# A nanobody on the helices of an Hpt domain

The starting design is a nanobody that rests its CDR1 and CDR3 loops against a largely helical face of its target, an Hpt domain-containing protein from Eubacteriales.

Starting nanobody: EVQLLESGGGEVQPGGSLRLSCAASGFSLSHRPVSWYRQAPGKQREWVSTISYDGSTEYAESVKGRFTISRDNAKNTLYLQMSSLRAEDTAVYYCARPRFGQSNIRNPASWDVWGQGTLVTVKP

Target: MTIKQCYQAMGADFEEIFQRIPSEAMIRKFAVKFPEDKSFAELTKALEQGDVETAFRAAHTIKGLCLTLGFSHLTAPASELTELLRAGRLDGSEALYDQLAQAYNRTVELLRAVD

Modelled complex:
Amino acid sequence: MTIKQCYQAMGADFEEIFQRIPSEAMIRKFAVKFPEDKSFAELTKALEQGDVETAFRAAHTIKGLCLTLGFSHLTAPASELTELLRAGRLDGSEALYDQLAQAYNRTVELLRAVD
Amino acid sequence: EVQLLESGGGEVQPGGSLRLSCAASGFSLSHRPVSWYRQAPGKQREWVSTISYDGSTEYAESVKGRFTISRDNAKNTLYLQMSSLRAEDTAVYYCARPRFGQSNIRNPASWDVWGQGTLVTVKP
């Protein structure tokens, strides 16, 4: 599939990112590298270990990547988790993480199908 | 909502085999450790096996070499392949996922979501 079709399938707004980066080829180049970023694995490991400070930094990085790439479907759960962790809390993080992880997995699956 | 659903239990002869399944919904198995536990009548739940997010596996000594834990990320399903079954393997088998920040993930109190269980009976 094309990168534009991929954005549509994931529920992101391709026209929004195109206004900021008016090159479909450049958007594709950056977006297909998203699965290679280690921040999600770091987030998961930090949460399992109860390392809230490291988890916060990883979640914040994910939020920033999602904003840059226009992955608006990930931004809401990433933002909510970031704010919980910024407050130093682990309680309630499982539900927010579960939402983020499901959306993340779908996004990675779709990006791997881009030609 | 977050749920785990075990299936595949049944009656089997000693030395027989069964494969248990645990279907996850509301969360992804691919990023978290997930375990099998079992509870024989009148006993406490005991840890059986864990698969970590990176695919590494651990087994209780009583099942090592006879049971294999695995995961199918595309189907969001955990499996336990049981072979060389013995009478002492008779139990209700549960899958479970841990709470974040727990230091002893083999302790049942450290786990936040459990399935309803599936009964395995090994007949004499």

Numbering runs sequentially along each chain, without an antibody scheme. The binder's R32 and R97 pair with target E48 and D98, its F100 lies among target L47, L90 and Y97, and its H31 meets target F40, Y104 and N105. All structures and binding effects here are computed, not measured. Each variant mutates the reference, meaning the best nanobody so far, and its mutations carry forward only if it becomes the new reference.

## CDR3 and its CDR1 neighbours

What does R97T do, given that this arginine forms a salt bridge with target D98? It is predicted to diminish binding, and no reliable pose emerges. Threonine probably lacks the reach and charge to engage the acid.

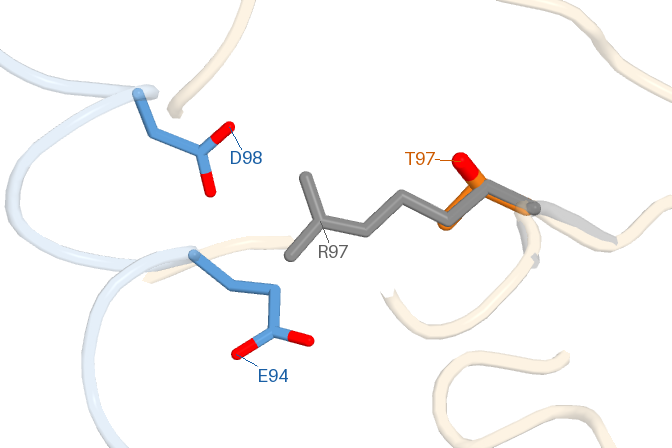
R97T overlaid on the reference pose near target E94 and D98, with the old side chain gray, the new one orange and target residues blue. The close-ups each come from a single predicted structure, whose polar contacts are dashed; the discussion ignores those that don't recur across predictions.

What about R99K, where the arginine only grazes target E94? Computed binding is essentially unchanged, so the reference stays. Lysine grazes E94 too, suggesting that either cation serves. Elsewhere, binder Y53 gains contact with target K45, while binder G26 loses its backbone hydrogen bond to target Q102.

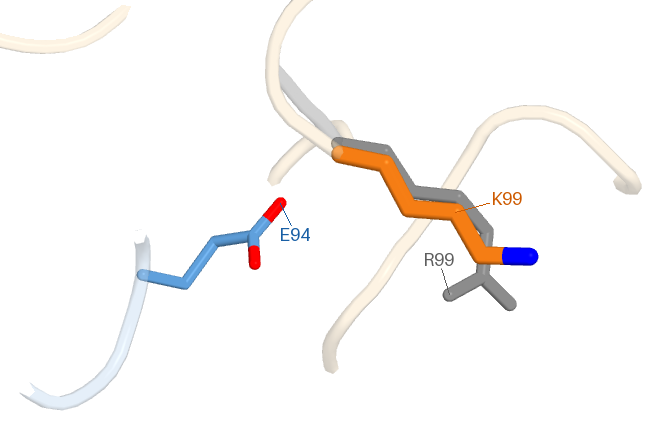
R99K beside target E94.

How does G26Y/R97N/P98T fare, replacing residues that respectively bond to target Q102, pair with D98 and brush E48? The modelled interface deteriorates, leaving the pose uncertain. Losing the arginine's charge again may contribute, though no mutation is isolated.

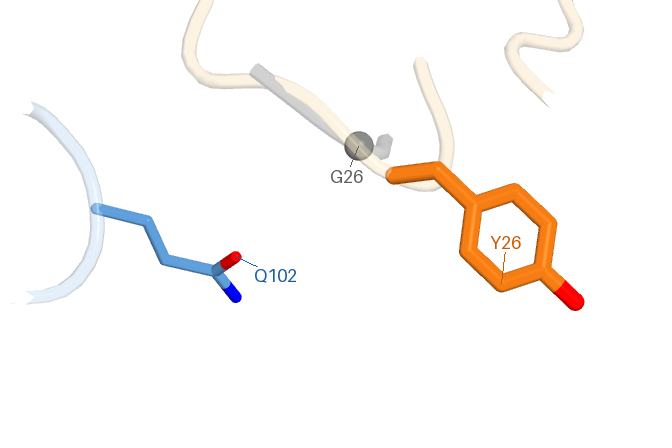
G26Y beside target Q102.

Binder F100 lies against target L47, E48, L90, S93, E94 and Y97, and its backbone bonds to E94. What follows from F100T? Computed binding goes down, with no dependable pose. A small, polar threonine probably covers this partly hydrophobic patch poorly.

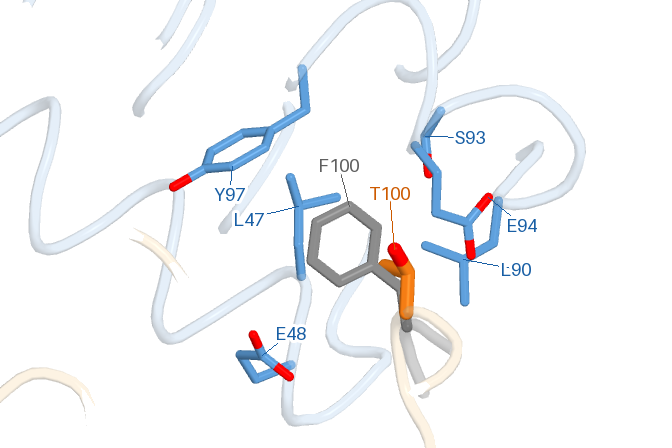
F100T overlaid on the reference pose among target L47, E48, L90, S93, E94 and Y97.

And G26S/R32L/R99K, where G26 bonds to target Q102, R32 pairs with target E48 and leans on Y97, and R99 skims target E94? The variant is predicted to destabilize the complex and cannot be placed confidently. Since R99K alone is neutral, suspicion falls on the other mutations, especially the lost charge at position 32.

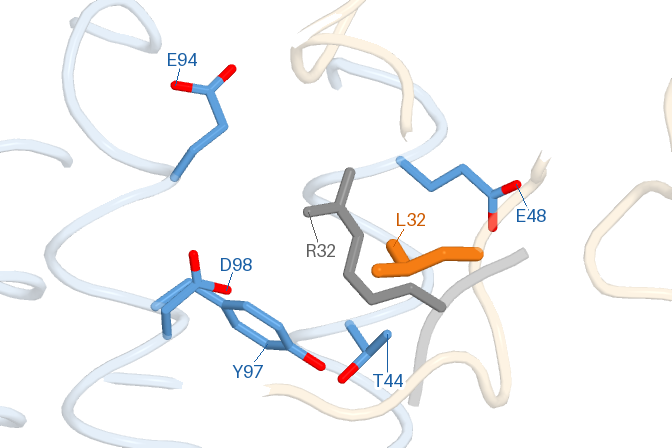
R32L with target T44, E48, E94, Y97 and D98.

## Around target E48

Binder P33 rests on target E48, and F100 covers the patch around target L47. What happens with P33T/F100L? Computed binding goes up sharply, making this the reference. T33 hydrogen-bonds to E48 through both side chain and backbone, which proline cannot do. L100 keeps much of the packing and the backbone bond. Binder R32 adds salt bridges to target E94 and D98, and binder Y53 meets target K45. The richer polar network plausibly explains the gain, but neither mutation is tested alone.

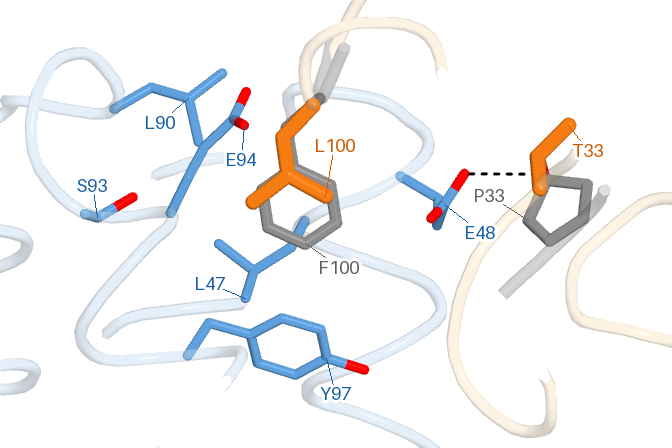
P33T/F100L with target L47, E48, L90, S93, E94 and Y97.

With R32 now bridging target E48, E94 and D98, and L100 touching target L47 and L90, what does R32Y/L100R bring? The modelled interface deteriorates badly, and no clear pose remains. The likely problem is removing a cation from the acids while putting one against leucines.

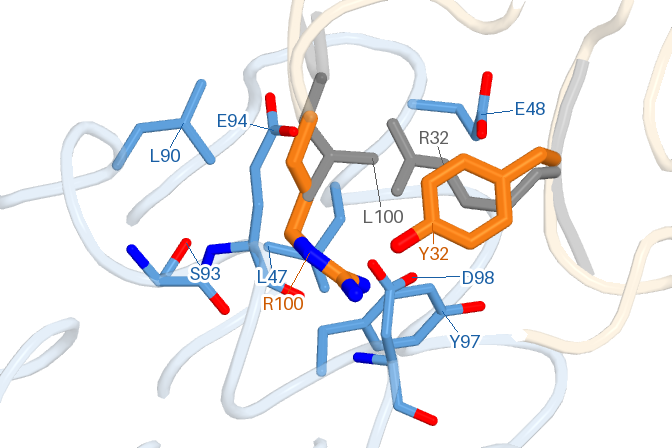
R32Y/L100R overlaid on the reference pose with target L47, E48, L90, S93, E94, Y97 and D98.

What of R32K/Y53K/G101N? Besides that bridging arginine, it replaces a tyrosine lying on target T44, K45 and E48, and a glycine whose backbone bonds to that of target L47. Computed binding drops steeply, without a trustworthy pose. Lysine may not reproduce arginine's network, K53 may repel target K45, and asparagine may strain the loop.

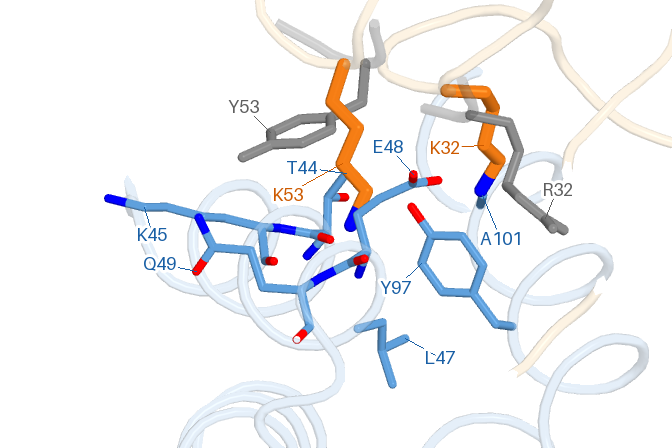
R32K/Y53K overlaid on the reference pose with target T44, K45, L47, E48, Q49, Y97 and A101.

Binder P98 makes no lasting target contact, so what can we expect of P98K? It is predicted to boost binding greatly and joins the reference. K98 forms a salt bridge with target E48 and hydrogen-bonds to its backbone. A long, positive side chain appears well suited to engaging both parts of this glutamate.

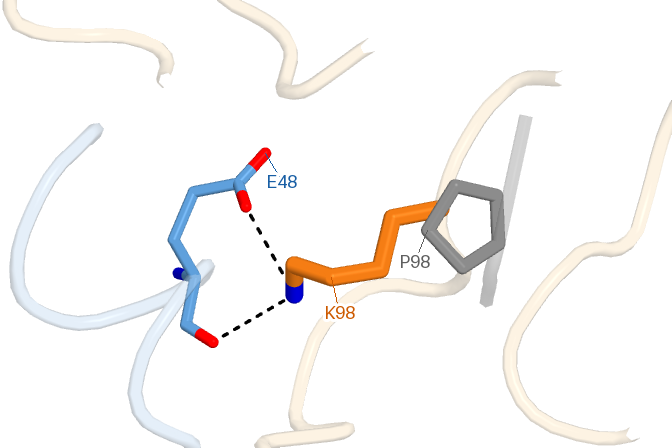
P98K beside target E48.

## CDR1 and CDR2 along the helices

How does R32T/Y53F affect the arginine's bridges to the target acids and the tyrosine's packing on target T44, K45 and E48? It is predicted to destabilize the complex severely. F53 retains those partners, but T32 hardly reaches E48. Binder T33, R97 and L100 also lose contacts, with target E48, E94 and Y97 respectively. The missing arginine seems the likelier cause.

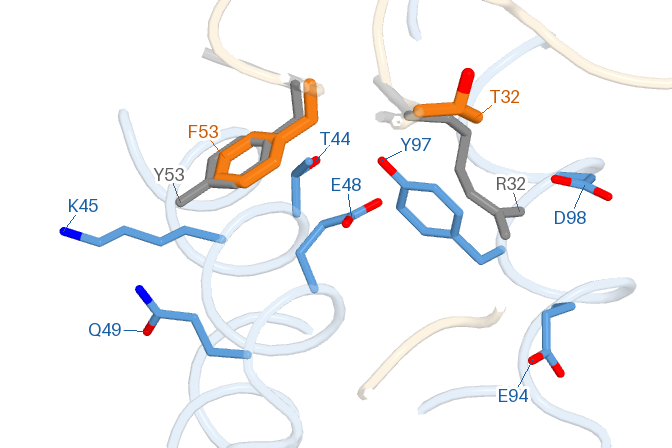
R32T/Y53F with target T44, K45, E48, Q49, E94, Y97 and D98.

In the reference, binder F27 rests on target D98 and binder S28 hydrogen-bonds to target N105. Where does F27G/S28G lead? Computed binding falls. Both glycines merely skim the surface, and although binder Y53 gains a bond to target Q49, binder G26 and H31 lose theirs to target Q102 and Y97. The loop probably becomes too flexible and too sparsely packed.

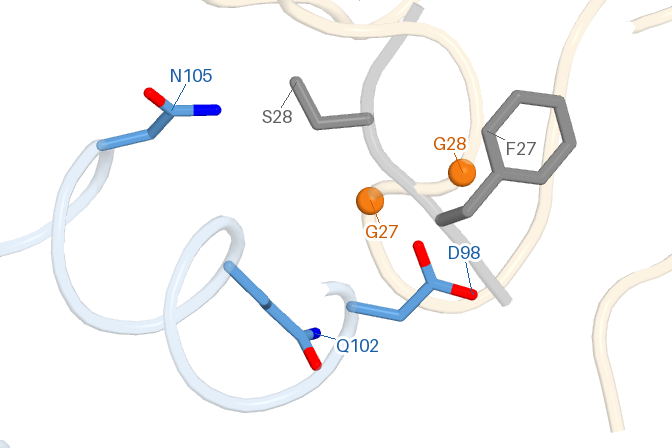
F27G/S28G with target D98, Q102 and N105.

What if Y53I alone replaces the ring lying across target T44, K45 and E48? The modelled interface deteriorates markedly. Isoleucine keeps T44 and E48 but misses K45, and binder L100 loses its packing against target E48 and Y97. A broad aromatic ring may help seat the whole nanobody.

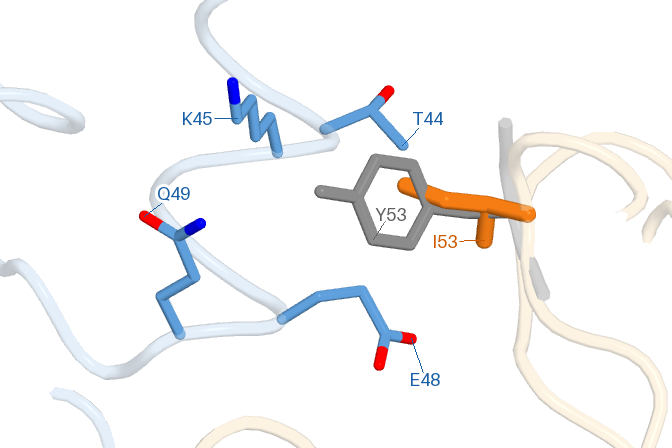
Y53I with target T44, K45, E48 and Q49.

R32T/K98A/D112F replaces two cations paired with target E48 and an aspartate near the like-charged target E94. What is the net effect? It is predicted to diminish binding greatly, and the pose is unresolved. Any relief of repulsion is presumably outweighed by the lost salt bridges.

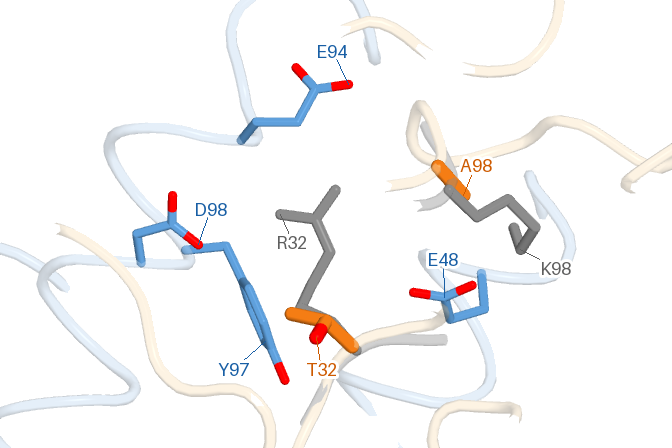
R32T/K98A with target E48, E94, Y97 and D98.

How about T33W/R97Y, where threonine bonds to target E48 and arginine now bridges target E94 and D98? Computed binding plunges, with no convincing placement. Bulky, uncharged rings probably substitute poorly for these polar contacts, though their separate effects are unknown.

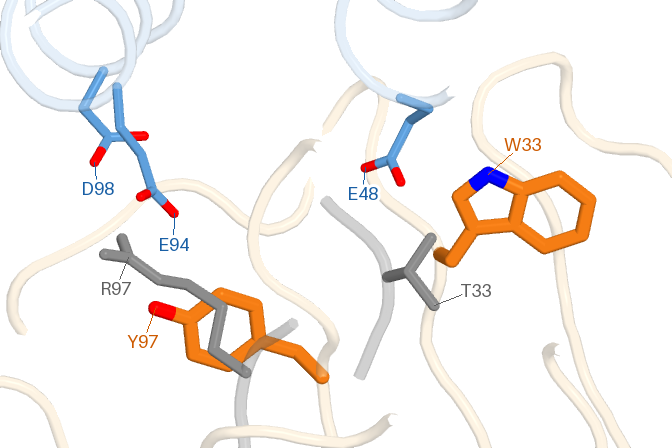
T33W/R97Y with target E48, E94 and D98.

## The flanks and the acidic centre

Binder S28 and H31 both hydrogen-bond to target N105, and H31 also contacts target F40, Y97 and A101. What does S28V/H31F do? The modelled interface improves, and this variant becomes the reference. V28 settles against target A101, Q102 and N105, and F31 against target F40, A101, Y104 and N105. Nonpolar packing by the pair apparently outweighs the lost hydrogen bonds, including one from binder S30 to N105.

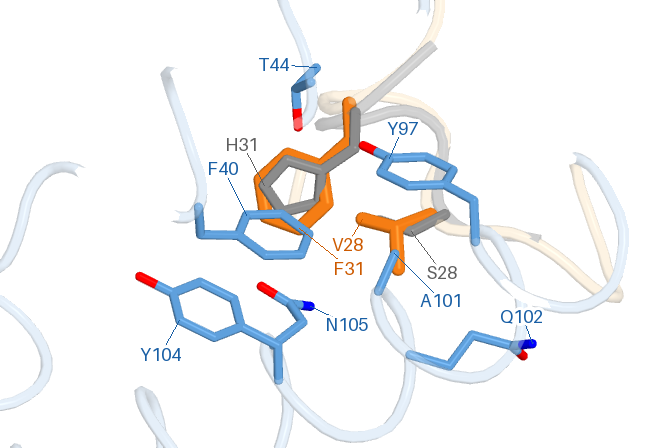
S28V/H31F with target F40, T44, Y97, A101, Q102, Y104 and N105.

What comes of L100F/S103L/D112S, when L100 touches target L47, E48, E94 and Y97, S103 has no stable partner, and D112 sits near target E94? The combination is predicted to stabilize the complex and is carried forward as the reference. F100 adds target L90, L103 lies against target Q49, and the uncharged S112 just brushes E94. Wider packing and reduced repulsion could both contribute.

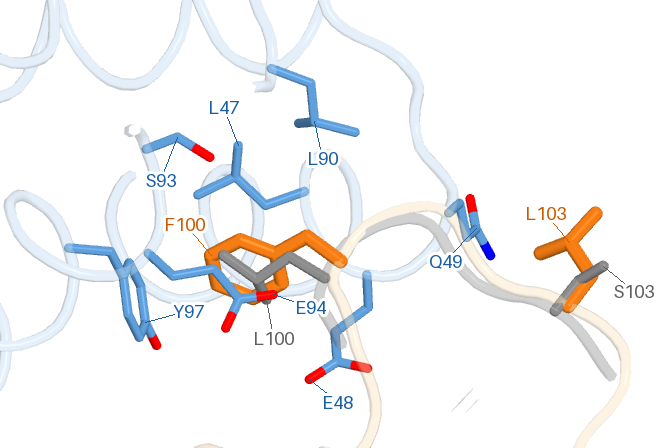
L100F/S103L with target L47, E48, Q49, L90, S93, E94 and Y97.

How does the complex respond to F27H/T33Y, at residues that rest on target D98 and bond to target E48? Computed binding goes down heavily, and the nanobody adopts a different pose. H27 has no consistent contact, while Y33 touches target E94 and bonds to it through its backbone. Tyrosine may be too large for threonine's place beside E48.

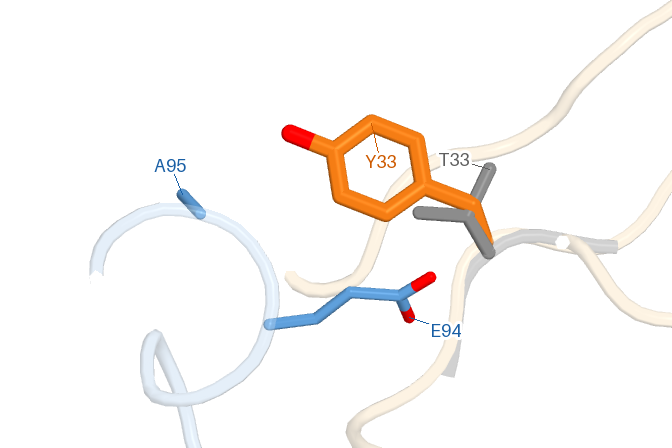
T33Y with target E94 and A95, the reference binder overlaid on the variant's pose.

And T33K/K98N, which exchanges a threonine hydrogen-bonded to target E48 and a lysine salt-bridged to it? The modelled interface deteriorates. Both new residues scarcely touch E48, binder R32 loses its bridge there, and binder Y53 trades target K45 and E48 for A41. The placement of a positive charge seems to matter as well as its presence.

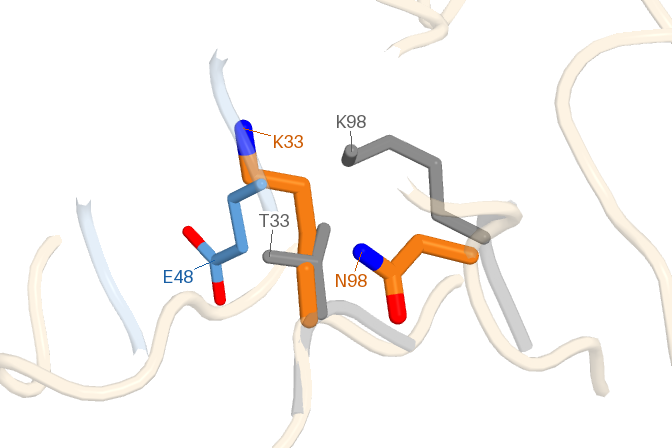
T33K/K98N beside target E48.

## The whole interface

The best design comes from the L100F/S103L/D112S variant and is predicted to bind far better than the start. With position 100 back to phenylalanine, its net mutations are S28V/H31F/P33T/P98K/S103L/D112S, and its interface is modelled with confidence.

Final nanobody: EVQLLESGGGEVQPGGSLRLSCAASGFVLSFRTVSWYRQAPGKQREWVSTISYDGSTEYAESVKGRFTISRDNAKNTLYLQMSSLRAEDTAVYYCARKRFGQLNIRNPASWSVWGQGTLVTVKP

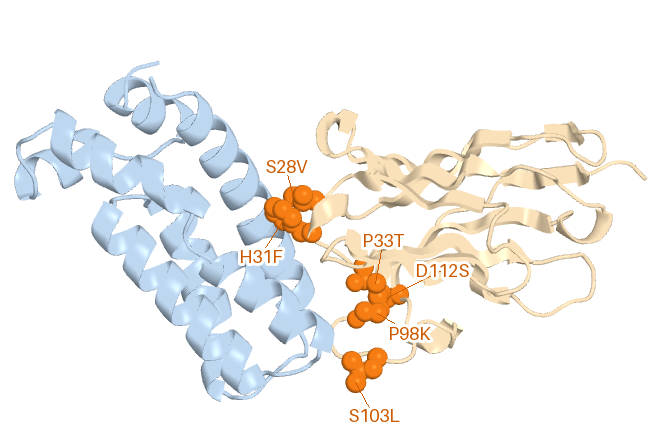
The final complex, with the target pale blue, the binder pale orange and side chains that differ from the start as orange spheres.

The predictions favor a binder that meets target E48, E94 and D98 with well-placed partners: arginines at 32 and 97, lysine at 98, and a small hydrogen-bond donor such as threonine at 33. Around this centre, they favor an aromatic ring at binder position 53 and phenylalanine or leucine at 100. Nonpolar side chains at 28, 31 and 103 and a neutral one at 112 are also favored, though only on evidence from combined mutations.

They argue against removing or relocating the central cations, putting bulky rings at 33, placing polar or charged residues at 100, and stripping 27 and 28 down to glycine.